The target is a pyridoxamine 5'-phosphate oxidase putative domain-containing protein from a Gammaproteobacteria bacterium.

Target sequence: MINISQELRQRLDSALNDGKTLTAAYVDSRGKPHISFYGSTHVHEPDKLGIWVRNPESDLINTIPDRPNIAFIYGDIGSRFYATFEGTARIETQHEIRQRIYDEMHPVERQFDPEMKGIAVVIDLETLTVQSGRDKQVSTI

Starting minibinder: DDDDESEDELEIELYLFILEMMRILKKKPGDPEVQRDFENLMDAVSKNMSPKDMIRLMEEFVRKFA

Computed backbone of the complex, before any changes:
């Protein structure tokens, strides 16, 4: 059972303020790996991440329909903490859900897309790894 | 090939500067000049500024307060 803890939620909510961003990786339809920053990444549900993708023509958006697998990493060297998030992405087109994800992300991210032209994406988590010091926990569906 | 790789590179650059701006705000909390310049920058960004122009303004902010 995947259940993002309150501590992990707080770490993601403050990541940009802490000088951190989440990194994600995926493989496009040609088999090419991609890696980039996704600063809007936040906890949408205890078992789901949300992101806001400002460019609707991005490789990620074009890849999701056929290859939705994606992985994220959050790291904090200073506290010897990391988490990896693995799952499948899906594009959300319903206004209520888009509005919720837009409102859930860091306020600075909204200022880069004040007209809500971006794409809401939910990641249904399948594996969550959390390591804090020497303590490692792996959660699966 | 370097076709539209500039769009992805601009997005990565935007995040690098966003992170540095956040660090400056955290390091100098309540500094009125920092706060005012940050608010003016974000107001300009919110008006559909191009990514290259956003990066230029953010770089100037970082250089001024680093």

All structures and binding effects here are predictions from computer-modelled interfaces, not measurements.

## Design 1: E11Y+R23T

Q: In helix 1 of the starting binder, our first baseline, Glu11 forms a salt bridge with target Arg54, while Arg23 has no steady contact. What happens to binding if we go with E11Y+R23T?

A: Predicted binding gets weaker, and no reliable pose emerges. Losing the salt bridge is a plausible cause, though the two mutations are not separated.

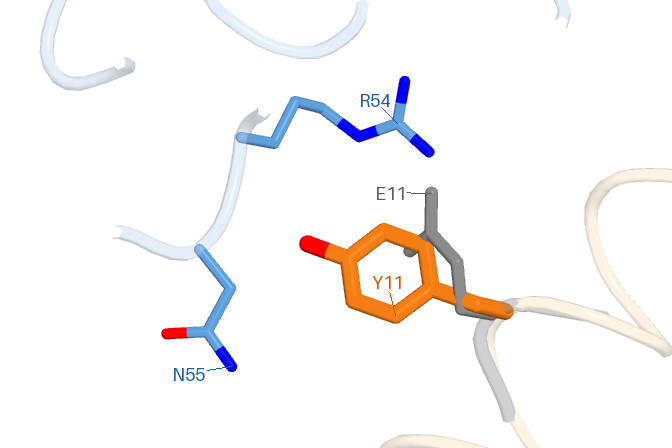
E11Y overlaid on the baseline pose near target Arg54 and Asn55, with the old side chain gray, the new one orange and target residues blue. Each close-up shows one of several predicted models, with close polar atoms joined by dashes; the discussion ignores those that don't recur across predictions.

## Design 2: Y15H+M42S

Q: Binder Tyr15 lies against target Phe37, Gly39 and Glu109, hydrogen bonding to Arg54, Glu109 and the Gly39 backbone. Binder Met42, in helix 2, touches target Val108, Gln111 and Phe112. Could Y15H+M42S cost the binder some of its grip?

A: Yes, the predicted grip loosens, so the baseline stays. The variant's placement is uncertain, but both replacements are smaller and probably give up packing.

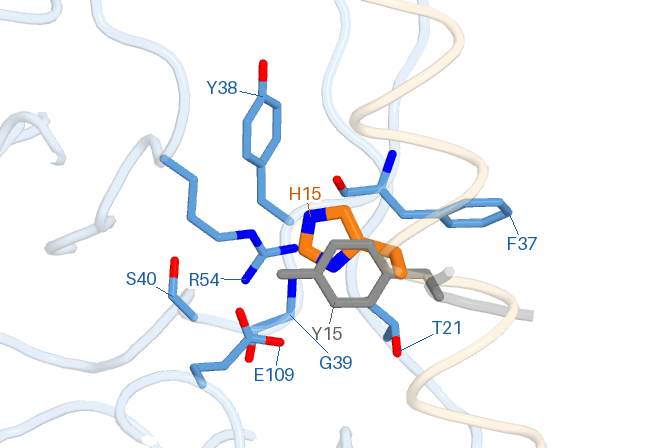
Y15H with target Phe37, Gly39, Arg54 and Glu109.

## Design 3: N48Y

Q: Asn48, in a binder loop, only grazes target Glu115. For the N48Y variant, in which direction does binding change, if at all?

A: Downward: modelled binding deteriorates, and Asn48 stays. The variant has no dependable pose, and so faint an original contact does not explain the loss.

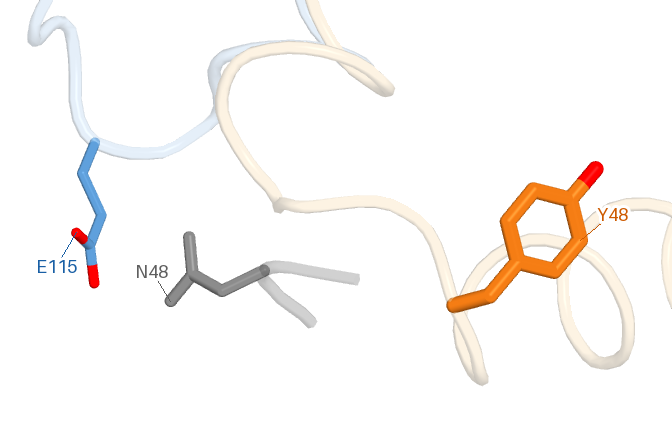
N48Y overlaid on the baseline pose beside target Glu115.

## Design 4: E11Y+Y15W

Q: Binder Glu11 and Tyr15 both engage target Arg54, and the tyrosine also hydrogen bonds to target Gly39 and Glu109. What does E11Y+Y15W do to binding?

A: Binding is predicted to weaken, and the pair is dropped. The new contacts are uncertain, but tyrosine lacks glutamate's charge and tryptophan lacks tyrosine's hydroxyl, so this polar network may suffer twice.

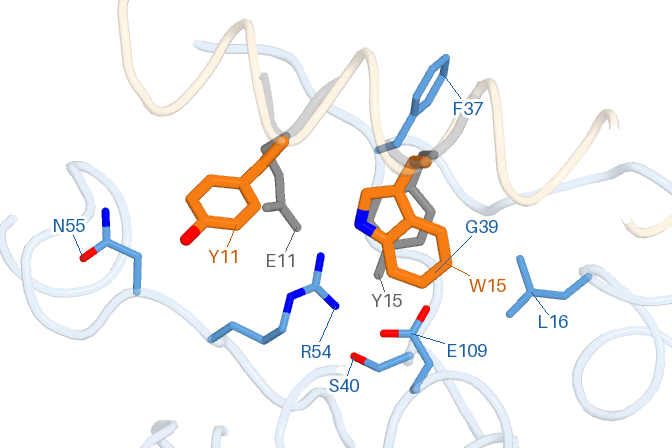
E11Y+Y15W overlaid on the baseline pose near target Phe37, Arg54 and Glu109.

## Design 5: M22F+M54R

Q: Binder Met22, in helix 1, rests on target Leu16 and Val108; binder Met54, in helix 3, rests on target Phe112. Could M22F+M54R loosen the binder's hold?

A: No, the predicted hold tightens, making this the baseline. Phe22 keeps both contacts and adds target Asn17 and His106. Binder Arg54 still lies against Phe112 and hydrogen bonds to its backbone, although binder Met42 loses touch with that residue. The broader ring, the new bond or both may account for the gain.

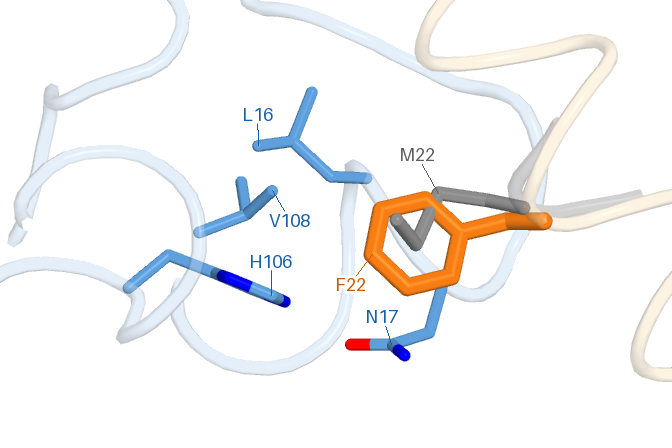
M22F among target Leu16, Asn17, His106 and Val108.

## Design 6: V45I

Q: Binder Val45, in helix 2, sits against target Phe112. Which way, if either, does binding move for V45I?

A: Downward: predicted binding deteriorates, so valine stays. Ile45 still touches Phe112, and the contacts offer no explanation. Perhaps the extra carbon fits awkwardly.

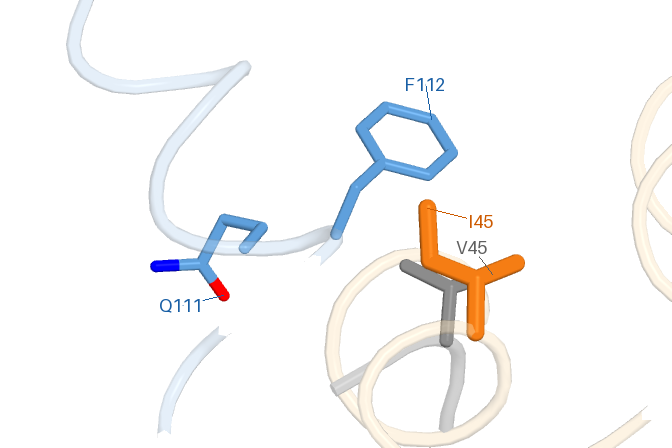
V45I beside target Gln111 and Phe112.

## Design 7: E11N

Q: Binder Glu11 pairs its negative charge with target Arg54. What happens to binding if we choose E11N?

A: It is predicted to improve, and E11N joins the baseline. Asn11 merely brushes target Ser36 and Phe37, but binder Glu7 now touches target Ser58 and hydrogen bonds to the Asp59 backbone, despite their like charges. The salt bridge is evidently dispensable; a shorter side chain may let the helix settle differently. That suggests bulk, more than lost charge, as a drawback of E11Y.

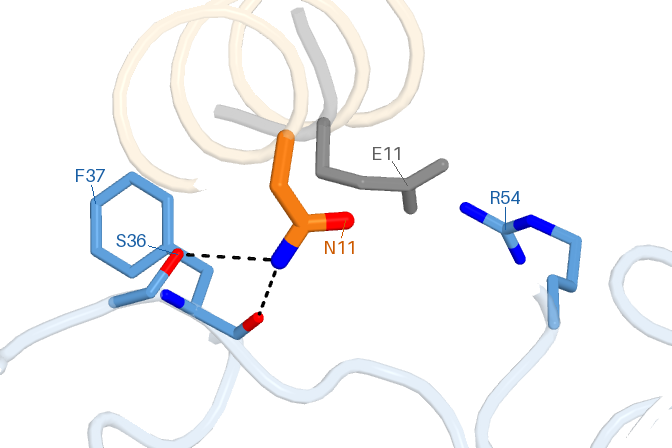
E11N with target Ser36, Phe37 and Arg54.

## Design 8: N11Y+I18D

Q: Binder Asn11 lightly touches target Ser36 and Phe37, while binder Ile18 leans on target Phe112. Could N11Y+I18D cost some grip?

A: Yes, the predicted grip loosens greatly, with no trustworthy pose, and both mutations are discarded. Aspartate would put a charge against a nonpolar ring, and tyrosine may crowd position 11.

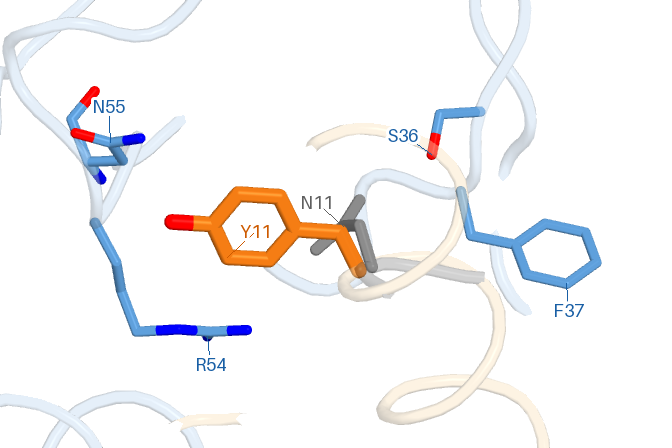
N11Y overlaid on the baseline pose near target Ser36, Phe37 and Arg54.

## Design 9: E13Q+L19H

Q: Binder Glu13 has no consistent partner, while binder Leu19 contacts target Leu16, Gly19 and Thr21. For E13Q+L19H, what is the direction of any change in binding?

A: Upward: computed binding improves, and both mutations carry forward. His19 stays against Gly19 and hydrogen bonds to Thr21, while Gln13 remains unengaged. Binder Ile18 gains target Leu16, binder Ser46 gains target Pro114, and binder Met58 leaves target Phe112. Histidine plausibly suits the threonine's hydroxyl, though removing Glu13's charge may contribute.

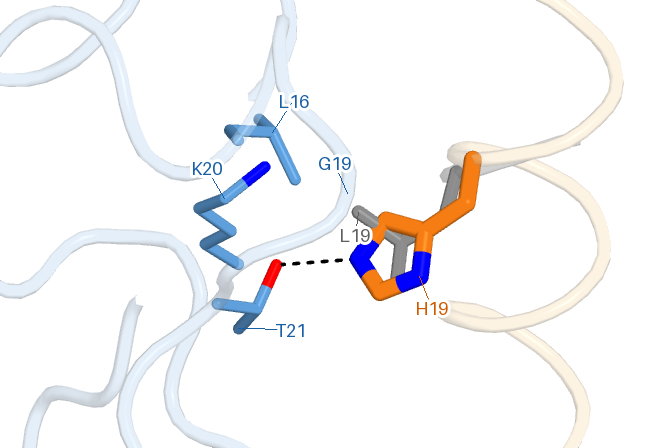
L19H with target Leu16, Gly19, Lys20 and Thr21.

## Design 10: L14Q+V45E

Q: Binder Leu14 and Val45 both lie against target Phe112. What becomes of binding with L14Q+V45E?

A: It gets much weaker in the prediction, so the baseline stands. Gln14 hydrogen bonds to target Arg54 instead, Glu45 finds no steady partner, and contacts with target Ser36 and Pro114 are lost elsewhere. Stripping two nonpolar neighbours from Phe112 probably outweighs the new bond.

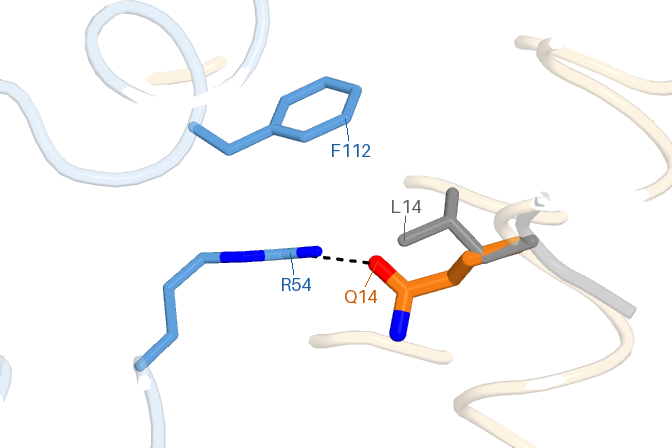
L14Q with target Arg54 and Phe112.

## Design 11: I18V+M42H

Q: Binder Ile18 spans target Leu16 and Phe112, while binder Met42 now only skims target Val108 and Gln111. Might I18V+M42H weaken the grip?

A: Yes, the expected grip loosens sharply, and neither mutation is kept. The variant cannot be placed with confidence. Valine may leave a gap in the hydrophobic packing, and histidine may be too polar beside Val108.

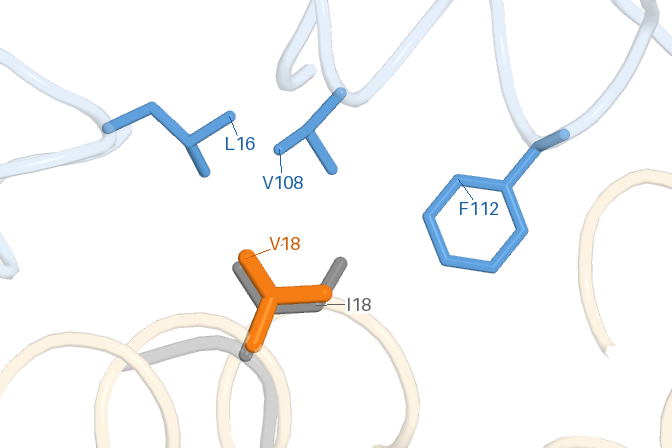
I18V overlaid on the baseline pose near target Leu16, Val108 and Phe112.

## Design 12: E7W+R54N

Q: Binder Glu7 touches target Ser58 and hydrogen bonds to Asn55 and the Asp59 backbone. Binder Arg54 rests on target Phe112 and bonds to its backbone. In which direction, if any, does E7W+R54N shift binding?

A: Steeply downward in the prediction, with no reliable pose; the baseline is unchanged. Tryptophan may be too bulky for that polar patch, and asparagine too short to reach Phe112.

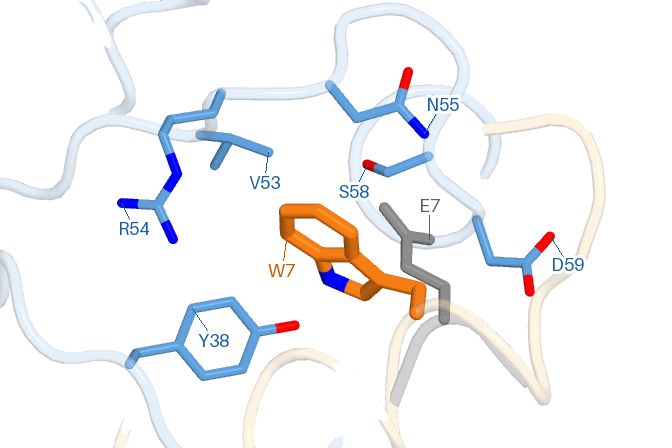
E7W overlaid on the baseline pose near target Asn55, Ser58 and Asp59.

## Design 13: E7P+R54K

Q: Alongside their hydrogen bonds, binder Glu7 and Arg54 each sit near a like charge, target Asp59 and target Arg54 respectively. What happens to binding with E7P+R54K?

A: Modelled binding gets weaker, and the pair is set aside. Lys54 preserves the packing and backbone bond at target Phe112, but Pro7 makes no lasting contact. Binder Asp8 leaves target Ser36 and sits near negatively charged Asp59. Disruption at the start of helix 1 seems the likelier cause, although it is not isolated.

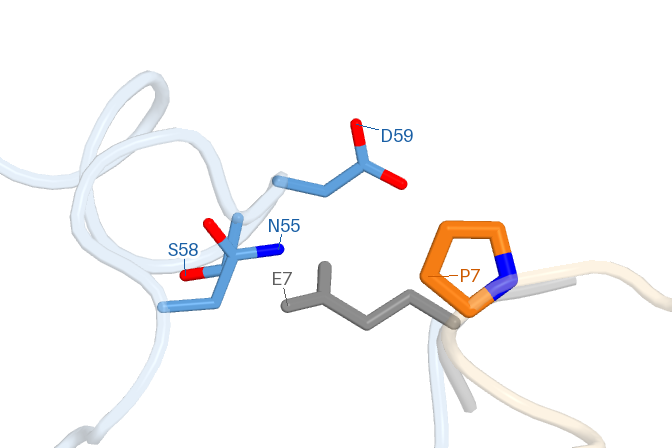
E7P with target Asn55, Ser58 and Asp59.

## Design 14: L14S+K26M

Q: Binder Leu14 touches target Phe112. Binder Lys26 forms a salt bridge with target Asp18 and hydrogen bonds to the Asn17 backbone. Could L14S+K26M cost the binder some hold?

A: Yes, the predicted hold is far looser, so both original residues stay. Neither replacement keeps a steady contact. Serine is probably too small and polar for Phe112, while methionine has no charge to offer Asp18.

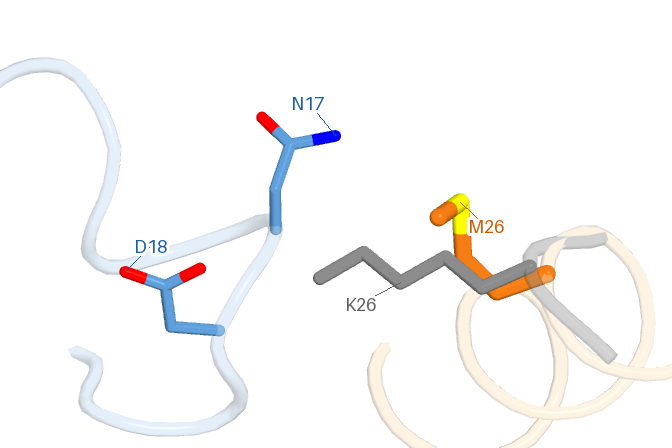
K26M beside target Asn17 and Asp18.

## Design 15: K26I+R54K

Q: Binder Lys26 engages target Asn17 and Asp18, and binder Arg54 bonds to the backbone of target Phe112. For K26I+R54K, which way does binding go, if it changes?

A: Downward: predicted binding deteriorates greatly, and the baseline holds. Ile26 only grazes Asn17, while Lys54 touches Phe112 without the hydrogen bond. Both designs that remove Lys26 suffer large losses, suggesting that its polar contacts matter, though neither tests it alone.

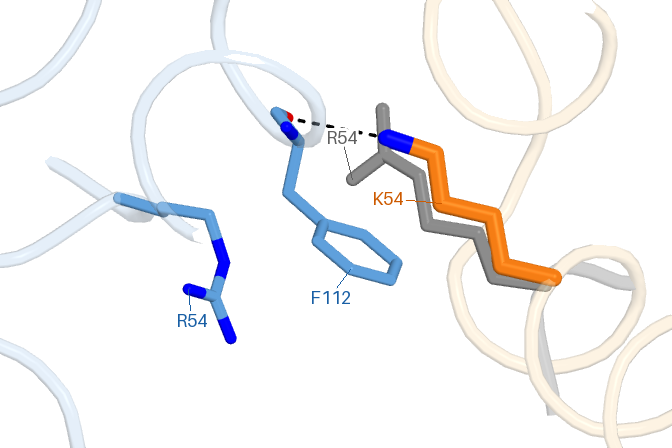
Binder R54K with target Arg54 and Phe112.

## Design 16: E7H

Q: Binder Glu7 contacts target Asn55, Ser58 and the backbone of Asp59, close to that residue's negative charge. What happens to binding if we go with E7H?

A: It is predicted to weaken, so glutamate stays. His7 touches and hydrogen bonds to Asn55 but loses Ser58 and Asp59. Binder Asp8 also loses its backbone bond to target Ser36, and binder Ser46 leaves target Pro114. Glutamate's contacts seem worth more than relief from charge repulsion.

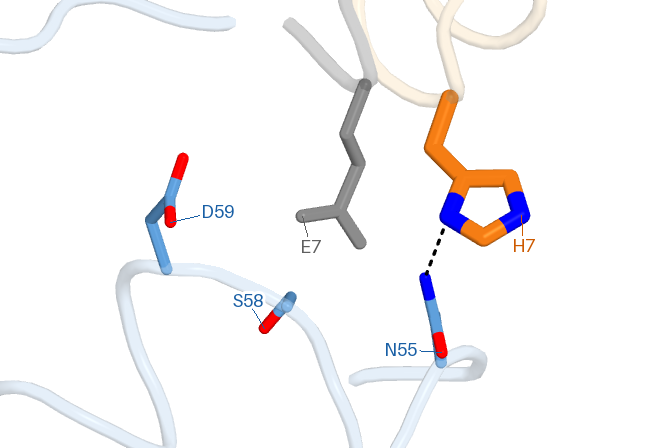
E7H with target Asn55, Ser58 and Asp59.

## Design 17: I12T+P51E

Q: Binder Ile12 lies against target Ser36 and Phe37, while Pro51, in binder helix 3, has no regular contact. Could I12T+P51E cost some grip?

A: No, the modelled grip tightens, and this becomes the baseline. Thr12 retains Phe37, and Glu51 forms a salt bridge with target Arg54. Binder Asp8 gains packing against target His34, although hydrogen bonds to target Asn55 and Ser36 are lost. Glu51 may also ease repulsion between the two chains' Arg54 residues, but either mutation could contribute.

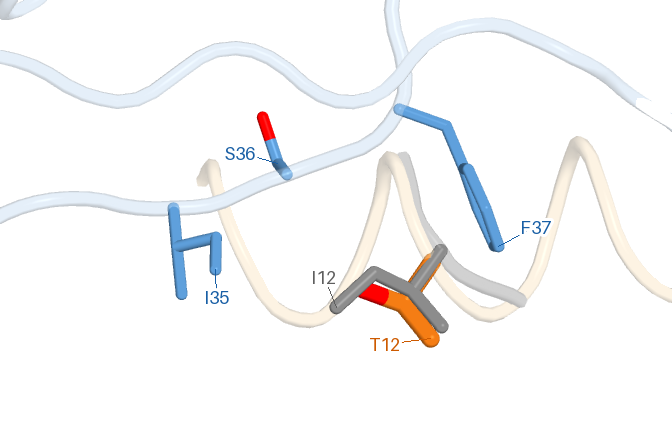
I12T beside target Ile35, Ser36 and Phe37.

## Design 18: D8E+V45I

Q: Binder Asp8 touches target His34 and Ser36, hydrogen bonding to the histidine, and binder Val45 meets target Phe112. For D8E+V45I, what is the direction of any change in binding?

A: Downward: computed binding deteriorates, and neither is adopted. Glu8 keeps His34 but leaves Ser36 and approaches the like charge of target Asp59. Ile45 adds target Gln111, while binder Glu7 loses its Asp59 bond and binder Leu16 leaves target Phe37. Since V45I was unfavorable alone, D8E's share is unclear.

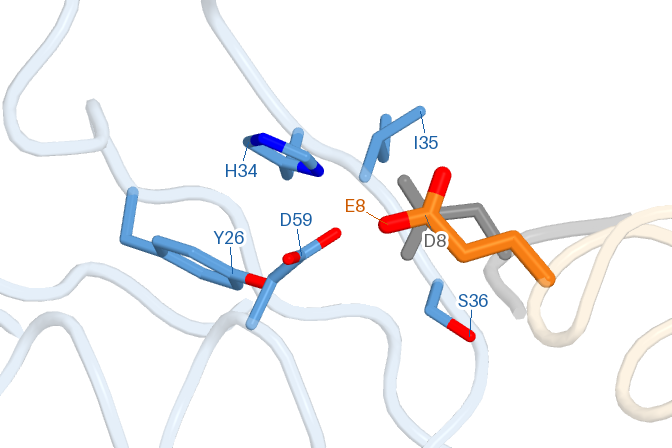
D8E with target His34, Ser36 and Asp59.

## Design 19: V45I+M58L

Q: Binder Val45 touches target Phe112, while Met58, in binder helix 3, no longer has a steady partner. What does V45I+M58L do to binding?

A: Predicted binding gets weaker, and the baseline remains. Ile45 contacts target Gln111 and Phe112, Leu58 just brushes Phe112, and binder Asp8 loses its packing against target His34. The result again fits a preference for valine at 45, though M58L may play a part.

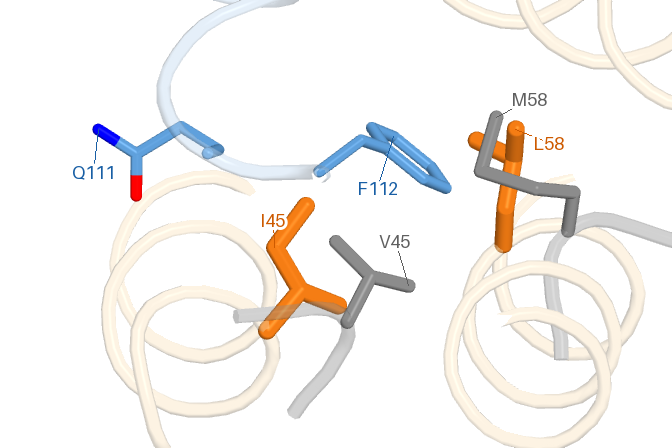
V45I+M58L beside target Gln111 and Phe112.

## What the target wants

The best is design 17, which carries E11N+I12T+E13Q+L19H+M22F+P51E+M54R and is predicted to bind far better than the starting minibinder.

Its sequence: DDDDESEDELNTQLYLFIHEMFRILKKKPGDPEVQRDFENLMDAVSKNMSEKDRIRLMEEFVRKFA

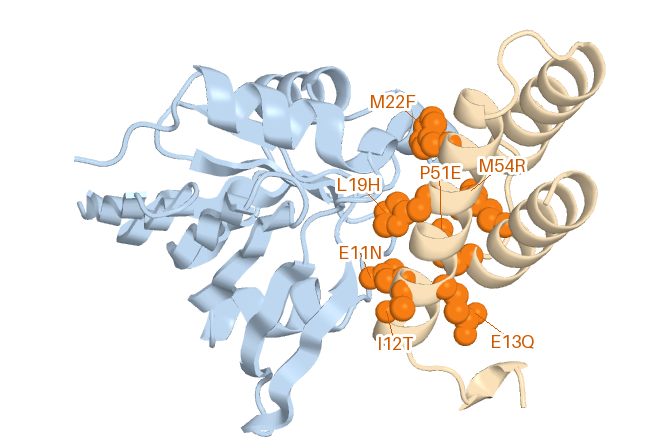
The whole final complex, with the target pale blue, the binder pale orange and side chains that differ from the start as orange spheres.

The predictions favor a hydrophobic centre, supplied mostly by helix 1. Binder Leu14 and Ile18, with Val45 from helix 2, surround target Phe112. Binder Phe22 covers target Leu16, His106 and Val108, while binder Tyr15 combines ring packing against target Phe37 with hydrogen bonds to Gly39 and Glu109.

Around that centre, they favor matched polar groups: acidic Glu7 and Asp8 for the target's Asp59 backbone and His34, compact Asn11 and Thr12 beside target Ser36 and Phe37, and His19 for target Thr21. Binder Lys26 and Glu51 offer opposite charges to target Asp18 and Arg54, and the binder's long Arg54 reaches the Phe112 backbone.

They disfavor histidine at binder position 7, isoleucine at 45 and tyrosine at 48, each tested alone. Paired mutations also argue, less directly, against tyrosine at 11, replacing Tyr15 or Lys26, and smaller or polar side chains at 14, 18 and 45.